Mutating a helical minibinder against a RimK family ligase

This site asks a binder to cover a patch of aromatic side chains and exposed backbone while also accommodating the arginines and carboxylates around it. Burying the rings is attractive, but any polar group buried with them needs a partner. The target was a RimK family alpha-L-glutamate ligase from Pseudomonadota, possibly a single domain of it, and the binder was a 74-residue minibinder with two helices at the interface. None of these binders was made or assayed; all structures and binding effects are predictions.

Target sequence: MIRPVILVRDWRSTEEALQAARADGTSPILITPEGAASFYGAGYLGALQQRAESEFPDVTFELVVDCGDAPGHALACLRSGVKRISMREHNDKIADIARQMGAQLIRRPK

Starting binder: SKDLIKMLIILLKRQDKLQKKLLRIAKAHKKSPEDDEELDEMEDKIVDKLMILNKKITAVQKMIEEAEEEENDN

Each variant was built on the baseline, meaning the best design up to that point, and compared with it. Mutations always refer to the binder.

1. The first variant combined Glu43Phe and Val47Lys in the second helix. Glu43 had touched target Asp10 and hydrogen-bonded to the Trp11 backbone and to Tyr44, while Val47 lay against target Arg9 and Tyr40. The variant ranked far below the baseline in predicted binding and was dropped. The pose shifted: the phenylalanine settled among target Trp11, Tyr44, Ala47, Leu48 and Arg51, the lysine met Asp10 and both tyrosines, and binder Gln19 lost its bonds to the target backbone. New nonpolar contact apparently could not replace the polar anchoring, though either mutation could have been responsible.

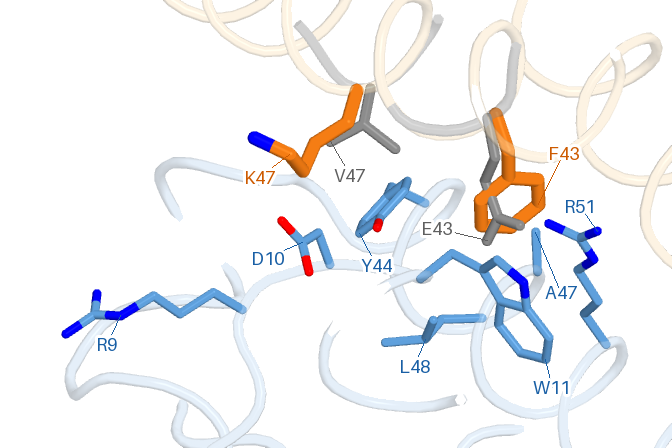
Glu43Phe and Val47Lys near target Arg9, Asp10, Trp11, Tyr44 and Arg51, with the old binder laid onto the new pose, old side chains gray, new ones orange and target residues blue. Each close-up shows one of several predicted models, with close polar atoms joined by dashes; a bond that most other predictions lack is treated as absent in the text.

2. Lys30Ala shortened a first-helix residue that had made no persistent contact with the target. Predicted affinity rose, and this became the baseline. Ala30 rested against target Arg51, while binder His29 gained a backbone hydrogen bond to that arginine and a contact with target Trp11. Removing a long, positive side chain probably eased the approach to Arg51, even though binder Asp35 now sat near the like charge of target Glu15.

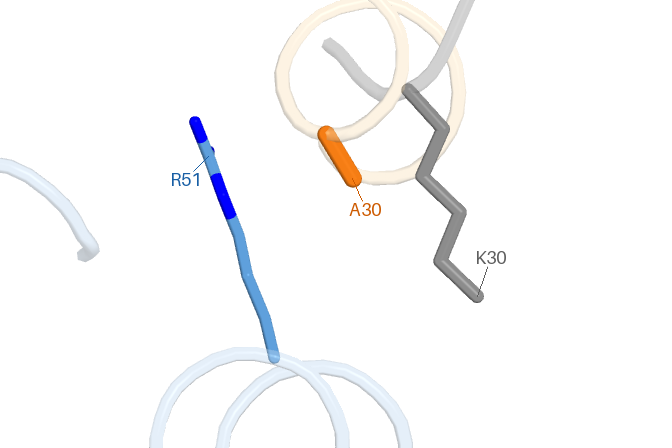
Lys30Ala beside target Arg51.

3. Gln19Tyr replaced a first-helix glutamine that had hydrogen-bonded to the backbone of target Ser38 and Phe39 and lain along Phe39, Tyr40 and Gly41. The computed verdict was a severe impairment, and the glutamine stayed. Tyrosine kept the Ser38 bond but lost Phe39, and farther along the helix His29 let go of target Trp11 and Arg51. The ring was probably too bulky for a position so close to the target's main chain.

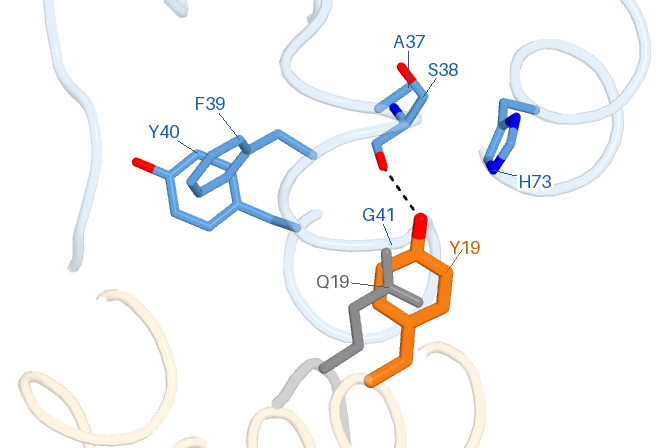
Gln19Tyr with target Ser38, Phe39, Tyr40 and Gly41.

4. Met51Tyr altered a second-helix residue that had nestled against target Pro33 and Phe39. The swap left a much weaker predicted binder and was discarded. Tyrosine touched only Phe39, and binder residues 29 and 30 lost contacts with target Arg51 at the other end of the site. A rigid ring may have fitted poorly where a flexible chain could adapt, disturbing how the whole binder sat.

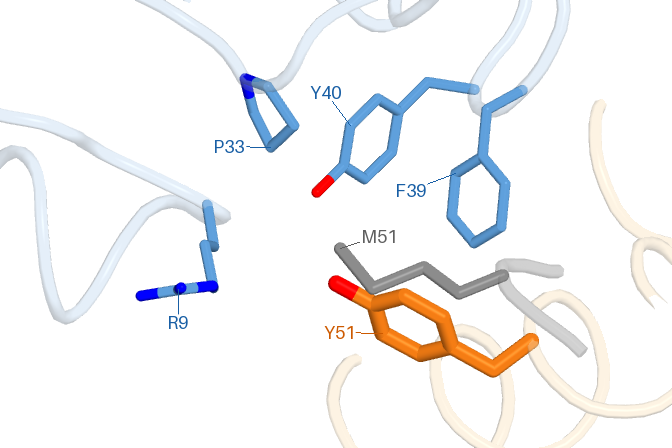
Met51Tyr with target Arg9, Pro33, Phe39 and Tyr40.

5. His29Ser and Asn54His came together, one in each helix. His29 had touched target Trp11 and Arg51, bonding to the latter through the backbone, and Asn54 had touched target Phe39. Modeling suggested that the binder gained affinity, and both mutations joined Lys30Ala in the baseline. Ser29 gave up Trp11 but added a side-chain hydrogen bond to Arg51, His54 stayed against Phe39, and Gln15 took over from Gln19 in bonding to the target's Ser38 backbone. A small hydroxyl plausibly suited the arginine, and an imidazole the phenyl ring, but their contributions could not be separated.

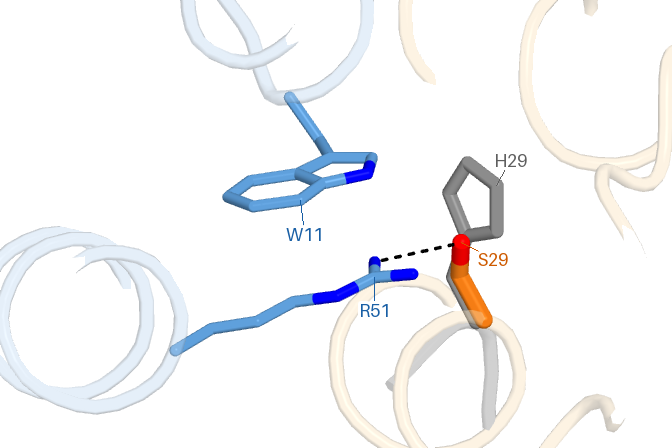
His29Ser with target Trp11 and Arg51.

6. Asp44Glu lengthened a second-helix acid that had formed a salt bridge and a backbone hydrogen bond with target Arg9, close to the like-charged Asp10. The target was predicted to find this an essentially unchanged partner, so the aspartate remained. Glutamate kept the backbone bond and stayed near Asp10, but moved its salt bridge to target Arg12. Trading one arginine for another seems to have been an even exchange.

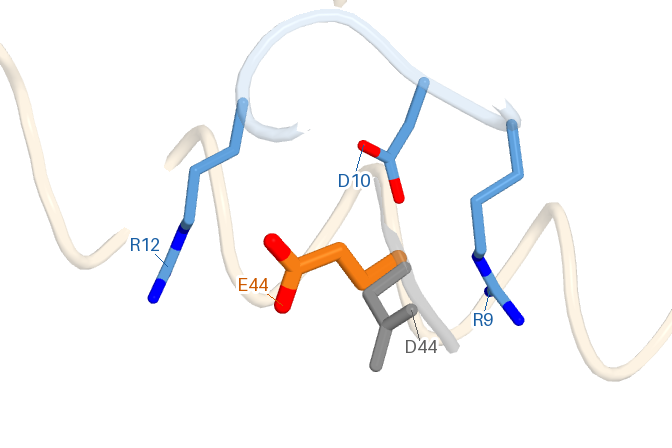
Asp44Glu among target Arg9, Asp10 and Arg12.

7. Asp40Leu removed a charge from a second-helix position that had leaned on target Arg12. The variant ranked alongside the baseline in predicted binding and was not kept. Leucine reached target Trp11 as well as Arg12, and binder Glu37 picked up a salt bridge to that arginine. The added contact may have been too exposed to count for much.

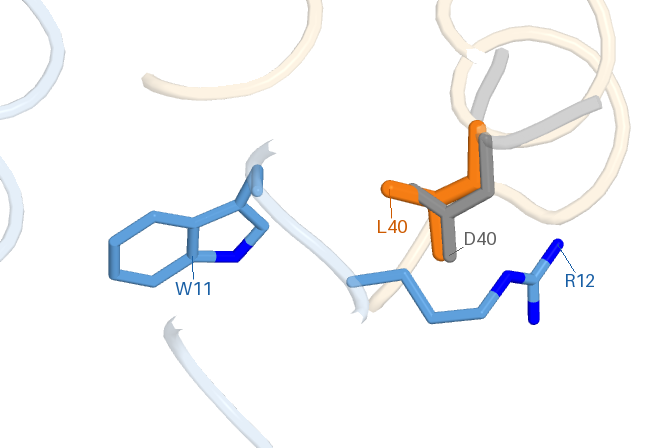
Asp40Leu with target Trp11 and Arg12.

8. Glu41Asp shortened the neighboring acid, which had been salt-bridged to target Arg12. Computed affinity held steady, and the baseline stood. Aspartate made the same bridge, presumably because the flexible arginine could reach a carboxylate at either length.

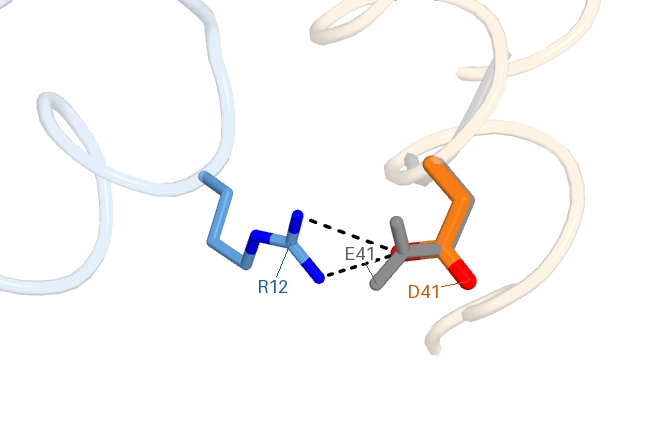
Glu41Asp beside target Arg12.

9. Ser29Val was paired with Val47Met. Ser29 had hydrogen-bonded to target Arg51 through both side chain and backbone, and Val47 had sat against target Arg9 and Tyr40. The predicted result was a large impairment, and neither mutation was retained. Val29 only grazed Arg51, with the hydrogen bonds gone. Met47 spread onto target Asp10 and Tyr44, while binder Glu43 lost touch with Asp10. Both the missing hydroxyl and crowding at position 47 were plausible causes.

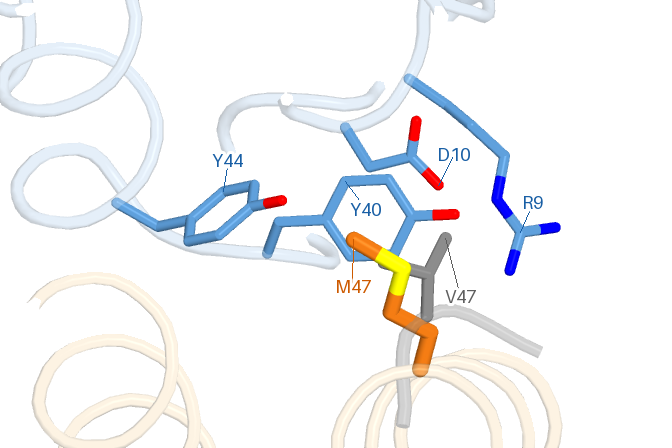
Val47Met with target Arg9, Asp10, Tyr40 and Tyr44.

10. Asp40Leu and Glu41Asp were then combined, changing a residue that had touched target Arg12 and one that had salt-bridged to it. Together they left an equally good binder in the model, and the baseline was kept. Leu40 again reached target Trp11, while Asp41 and binder Glu37 paired with Arg12. The arginine still had acidic partners, which may explain why so little changed.

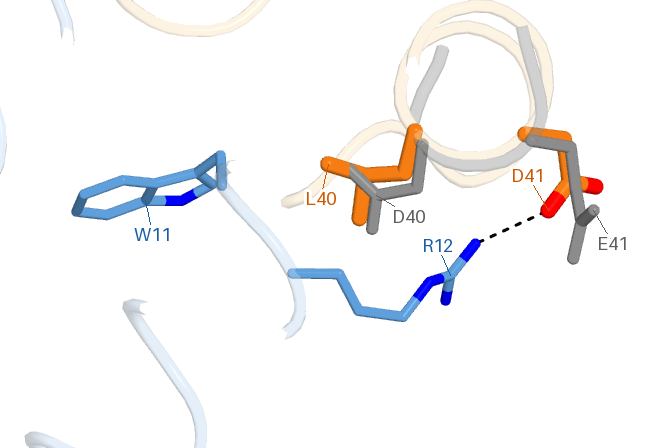
Asp40Leu and Glu41Asp with target Trp11 and Arg12.

11. Met63Lys placed a charge late in the second helix, where methionine had made no lasting target contact. Modeling suggested that the binder retained its affinity, and the mutation was not adopted. The lysine likewise stayed clear of the target, so its charge probably had little to act on.

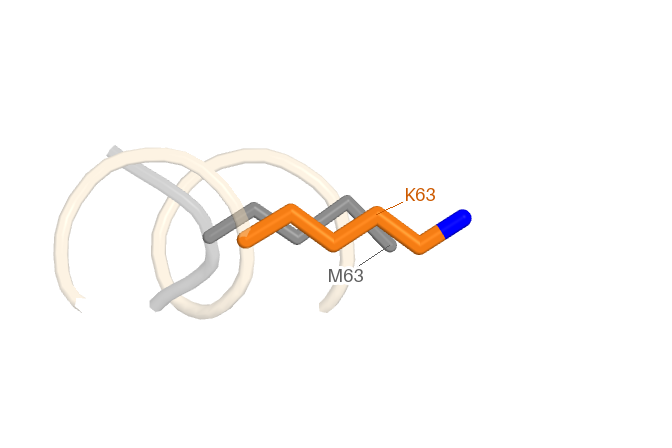
Met63Lys, with no target residue near enough to draw.

12. Asp35Ser and Glu43Leu removed two acids. Asp35, in the loop between the helices, had been near target Glu15, while Glu43 had touched target Asp10 and bonded to the Trp11 backbone and Tyr44. The target was predicted to find this a far looser partner, and the variant was set aside. Neither new residue held a contact, and binder Ser29 lost its bonds to target Arg51. Relieving repulsion at position 35 should have been harmless, so suspicion fell on Glu43Leu, which could not accept the glutamate's hydrogen bonds, although it was never tried alone.

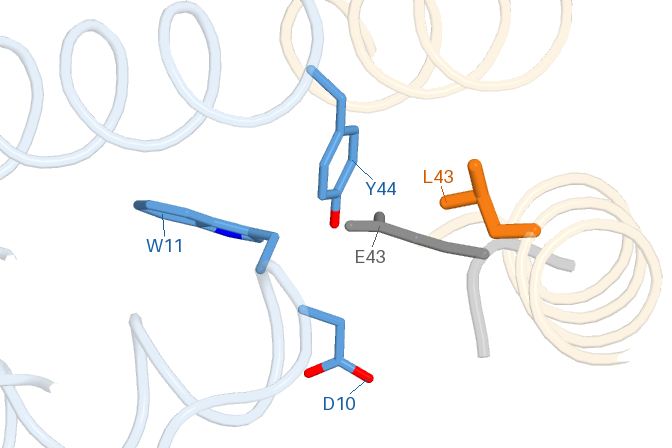
Glu43Leu with target Asp10, Trp11 and Tyr44.

13. Ala26Ser and Ala30Arg changed first-helix alanines that had rested on target Tyr44 and Arg51, respectively. The variant ranked below the baseline in predicted binding, and both alanines stayed. Ser26 still touched Tyr44, but Arg30 brought its positive charge up against Arg51, and the hydrogen bonds from binder Ser29 disappeared. Repulsion would agree with the earlier benefit of removing Lys30, though a hydroxyl against the tyrosine may also have cost something.

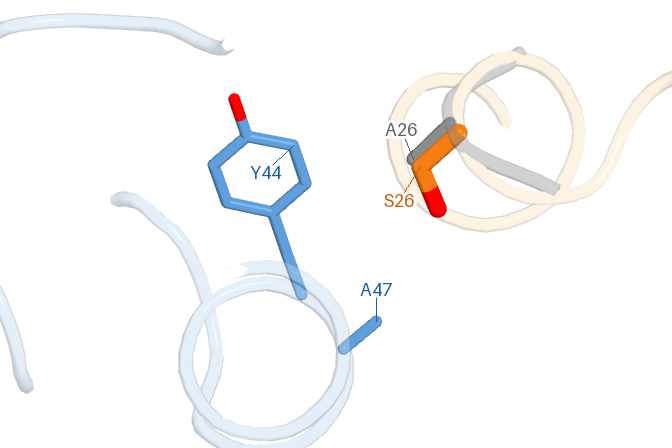
Ala26Ser with target Tyr44 and Ala47.

14. Glu34Ser changed a loop residue that had no regular contact with the target. Predicted affinity stayed level, leaving the baseline in place. Serine made no contact either, suggesting that this charge contributed little to recognition.

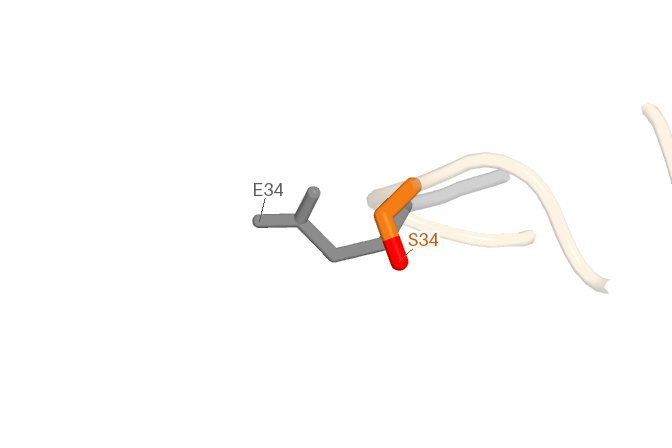
Glu34Ser, with no target residue within drawing range.

15. Ile9Thr put a polar group early in the first helix, where isoleucine had not engaged the target. The computed verdict was no real change, and it was not carried forward. Threonine also remained outside the interface, and its similar branched shape was apparently tolerated.

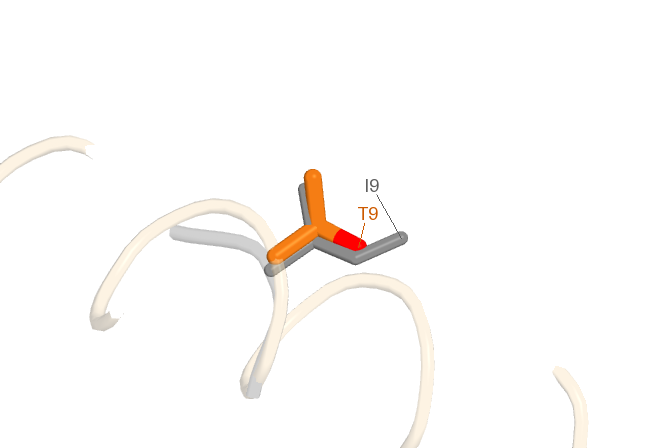
Ile9Thr, with no target residue close enough to show.

16. Glu34Ser was next combined with Asp40Leu. Glu34 had been free of the target, and Asp40 had touched target Arg12. The pair left a binder expected to be about as good as the baseline, which stood. Ser34 stayed out of contact, Leu40 met target Trp11 and Arg12, and binder Gln19 regained its bond to the target's Ser38 backbone. These additions were apparently too minor to matter.

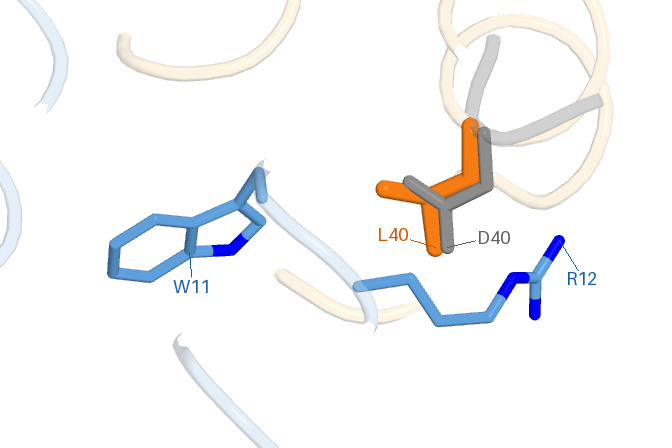
Asp40Leu next to target Trp11 and Arg12.

17. Met7Thr altered another early first-helix residue with no sustained target contact. Modeling indicated that affinity was preserved, and the baseline kept its methionine. Threonine did not reach the target either, which probably accounts for the indifference.

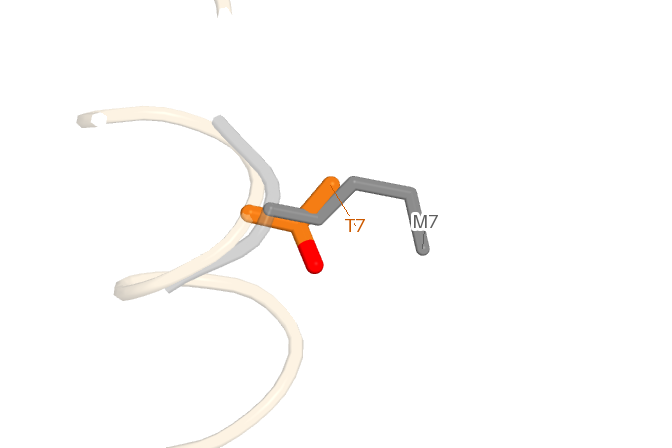
Met7Thr, with no target residue nearby to draw.

18. Asp40Leu was joined by Met51Glu. Asp40 had lain against target Arg12, and Met51 against target Pro33 and Phe39. The target was predicted to find this an equivalent partner, and neither mutation was kept. Leu40 added its usual Trp11 contact. Glu51 left Pro33 but stayed on Phe39, salt-bridged to target Arg9 and hydrogen-bonded to target Tyr40, while binder Leu50 slipped off Phe39. The new polar bonds may have offset the lost packing, and the tolerance of glutamate suggested that tyrosine's trouble here had been its shape.

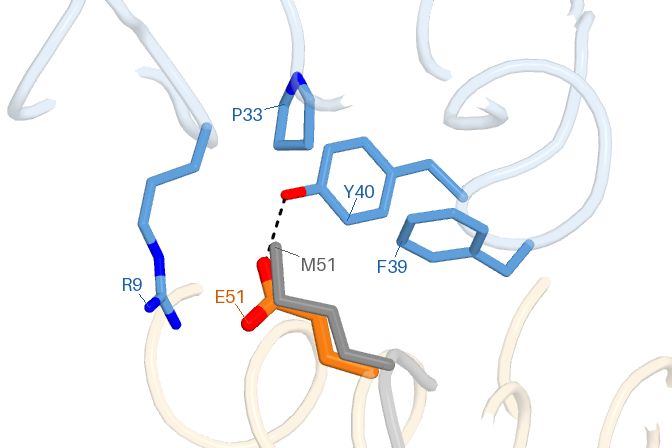
Met51Glu with target Arg9, Pro33, Phe39 and Tyr40.

19. Gln19Glu was combined with Asp40Arg. Gln19 had bonded to the target's Phe39 backbone and lain along Phe39, Tyr40 and Gly41, and Asp40 had touched target Arg12. The variant ranked level with the baseline in predicted binding and did not replace it. Glu19 lost the hydrogen bond but kept the packing, implying that fit mattered more here than that bond. Arg40 sat near the like-charged Arg12 but formed a salt bridge with target Glu15, perhaps balancing the repulsion.

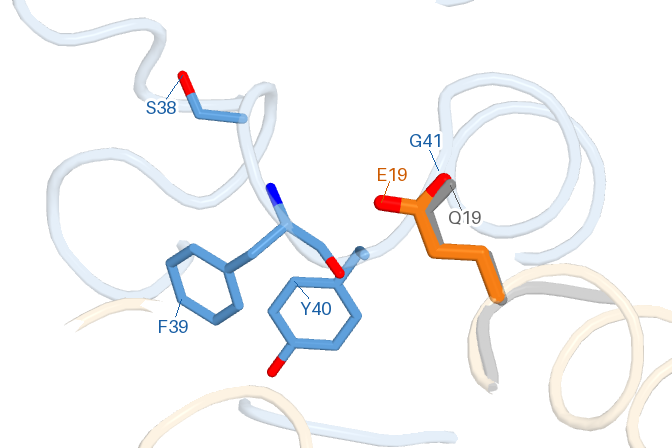
Gln19Glu with target Ser38, Phe39, Tyr40 and Gly41.

The best design overall was variant 5, carrying His29Ser, Lys30Ala and Asn54His. It was predicted to bind far better than the starting design, and its interface was modeled with confidence.

Final binder: SKDLIKMLIILLKRQDKLQKKLLRIAKASAKSPEDDEELDEMEDKIVDKLMILHKKITAVQKMIEEAEEEENDN

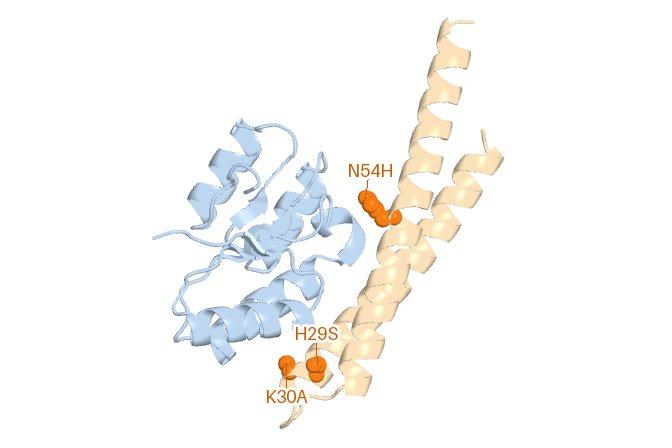
The whole final complex, with the target pale blue, the binder pale orange and the side chains that differ from the start as orange spheres.

The predictions favored a binder that covered the target's aromatic patch with modestly sized side chains. Leu22 and Ala26 lay over target Tyr44, Leu23 over Gly43 and Val47 against Tyr40, while Leu50, Met51 and His54 gathered around Phe39. Gln15 and Gln19 bonded to the exposed backbone of target Ser38 and Phe39. Position 19 appeared to need a chain of glutamine's size and position 51 a flexible one, and tyrosine was strongly disfavored at both. Both variants that enlarged Val47 fared badly, though each carried a second mutation.

Around that patch, the models favored small residues facing target Arg51, with a hydrogen-bonding serine at 29 and alanine at 30, where positive charge seemed best avoided. They also favored keeping Glu43 to bond with the target's Trp11 backbone and Tyr44, since both variants with a nonpolar residue there were much poorer, again alongside other changes. Acids at 41, 44 and 48 met target Arg12 and Arg9, with either length accepted at 41 and 44. Position 40 was permissive, and the changes tried away from the interface offered no predicted gain.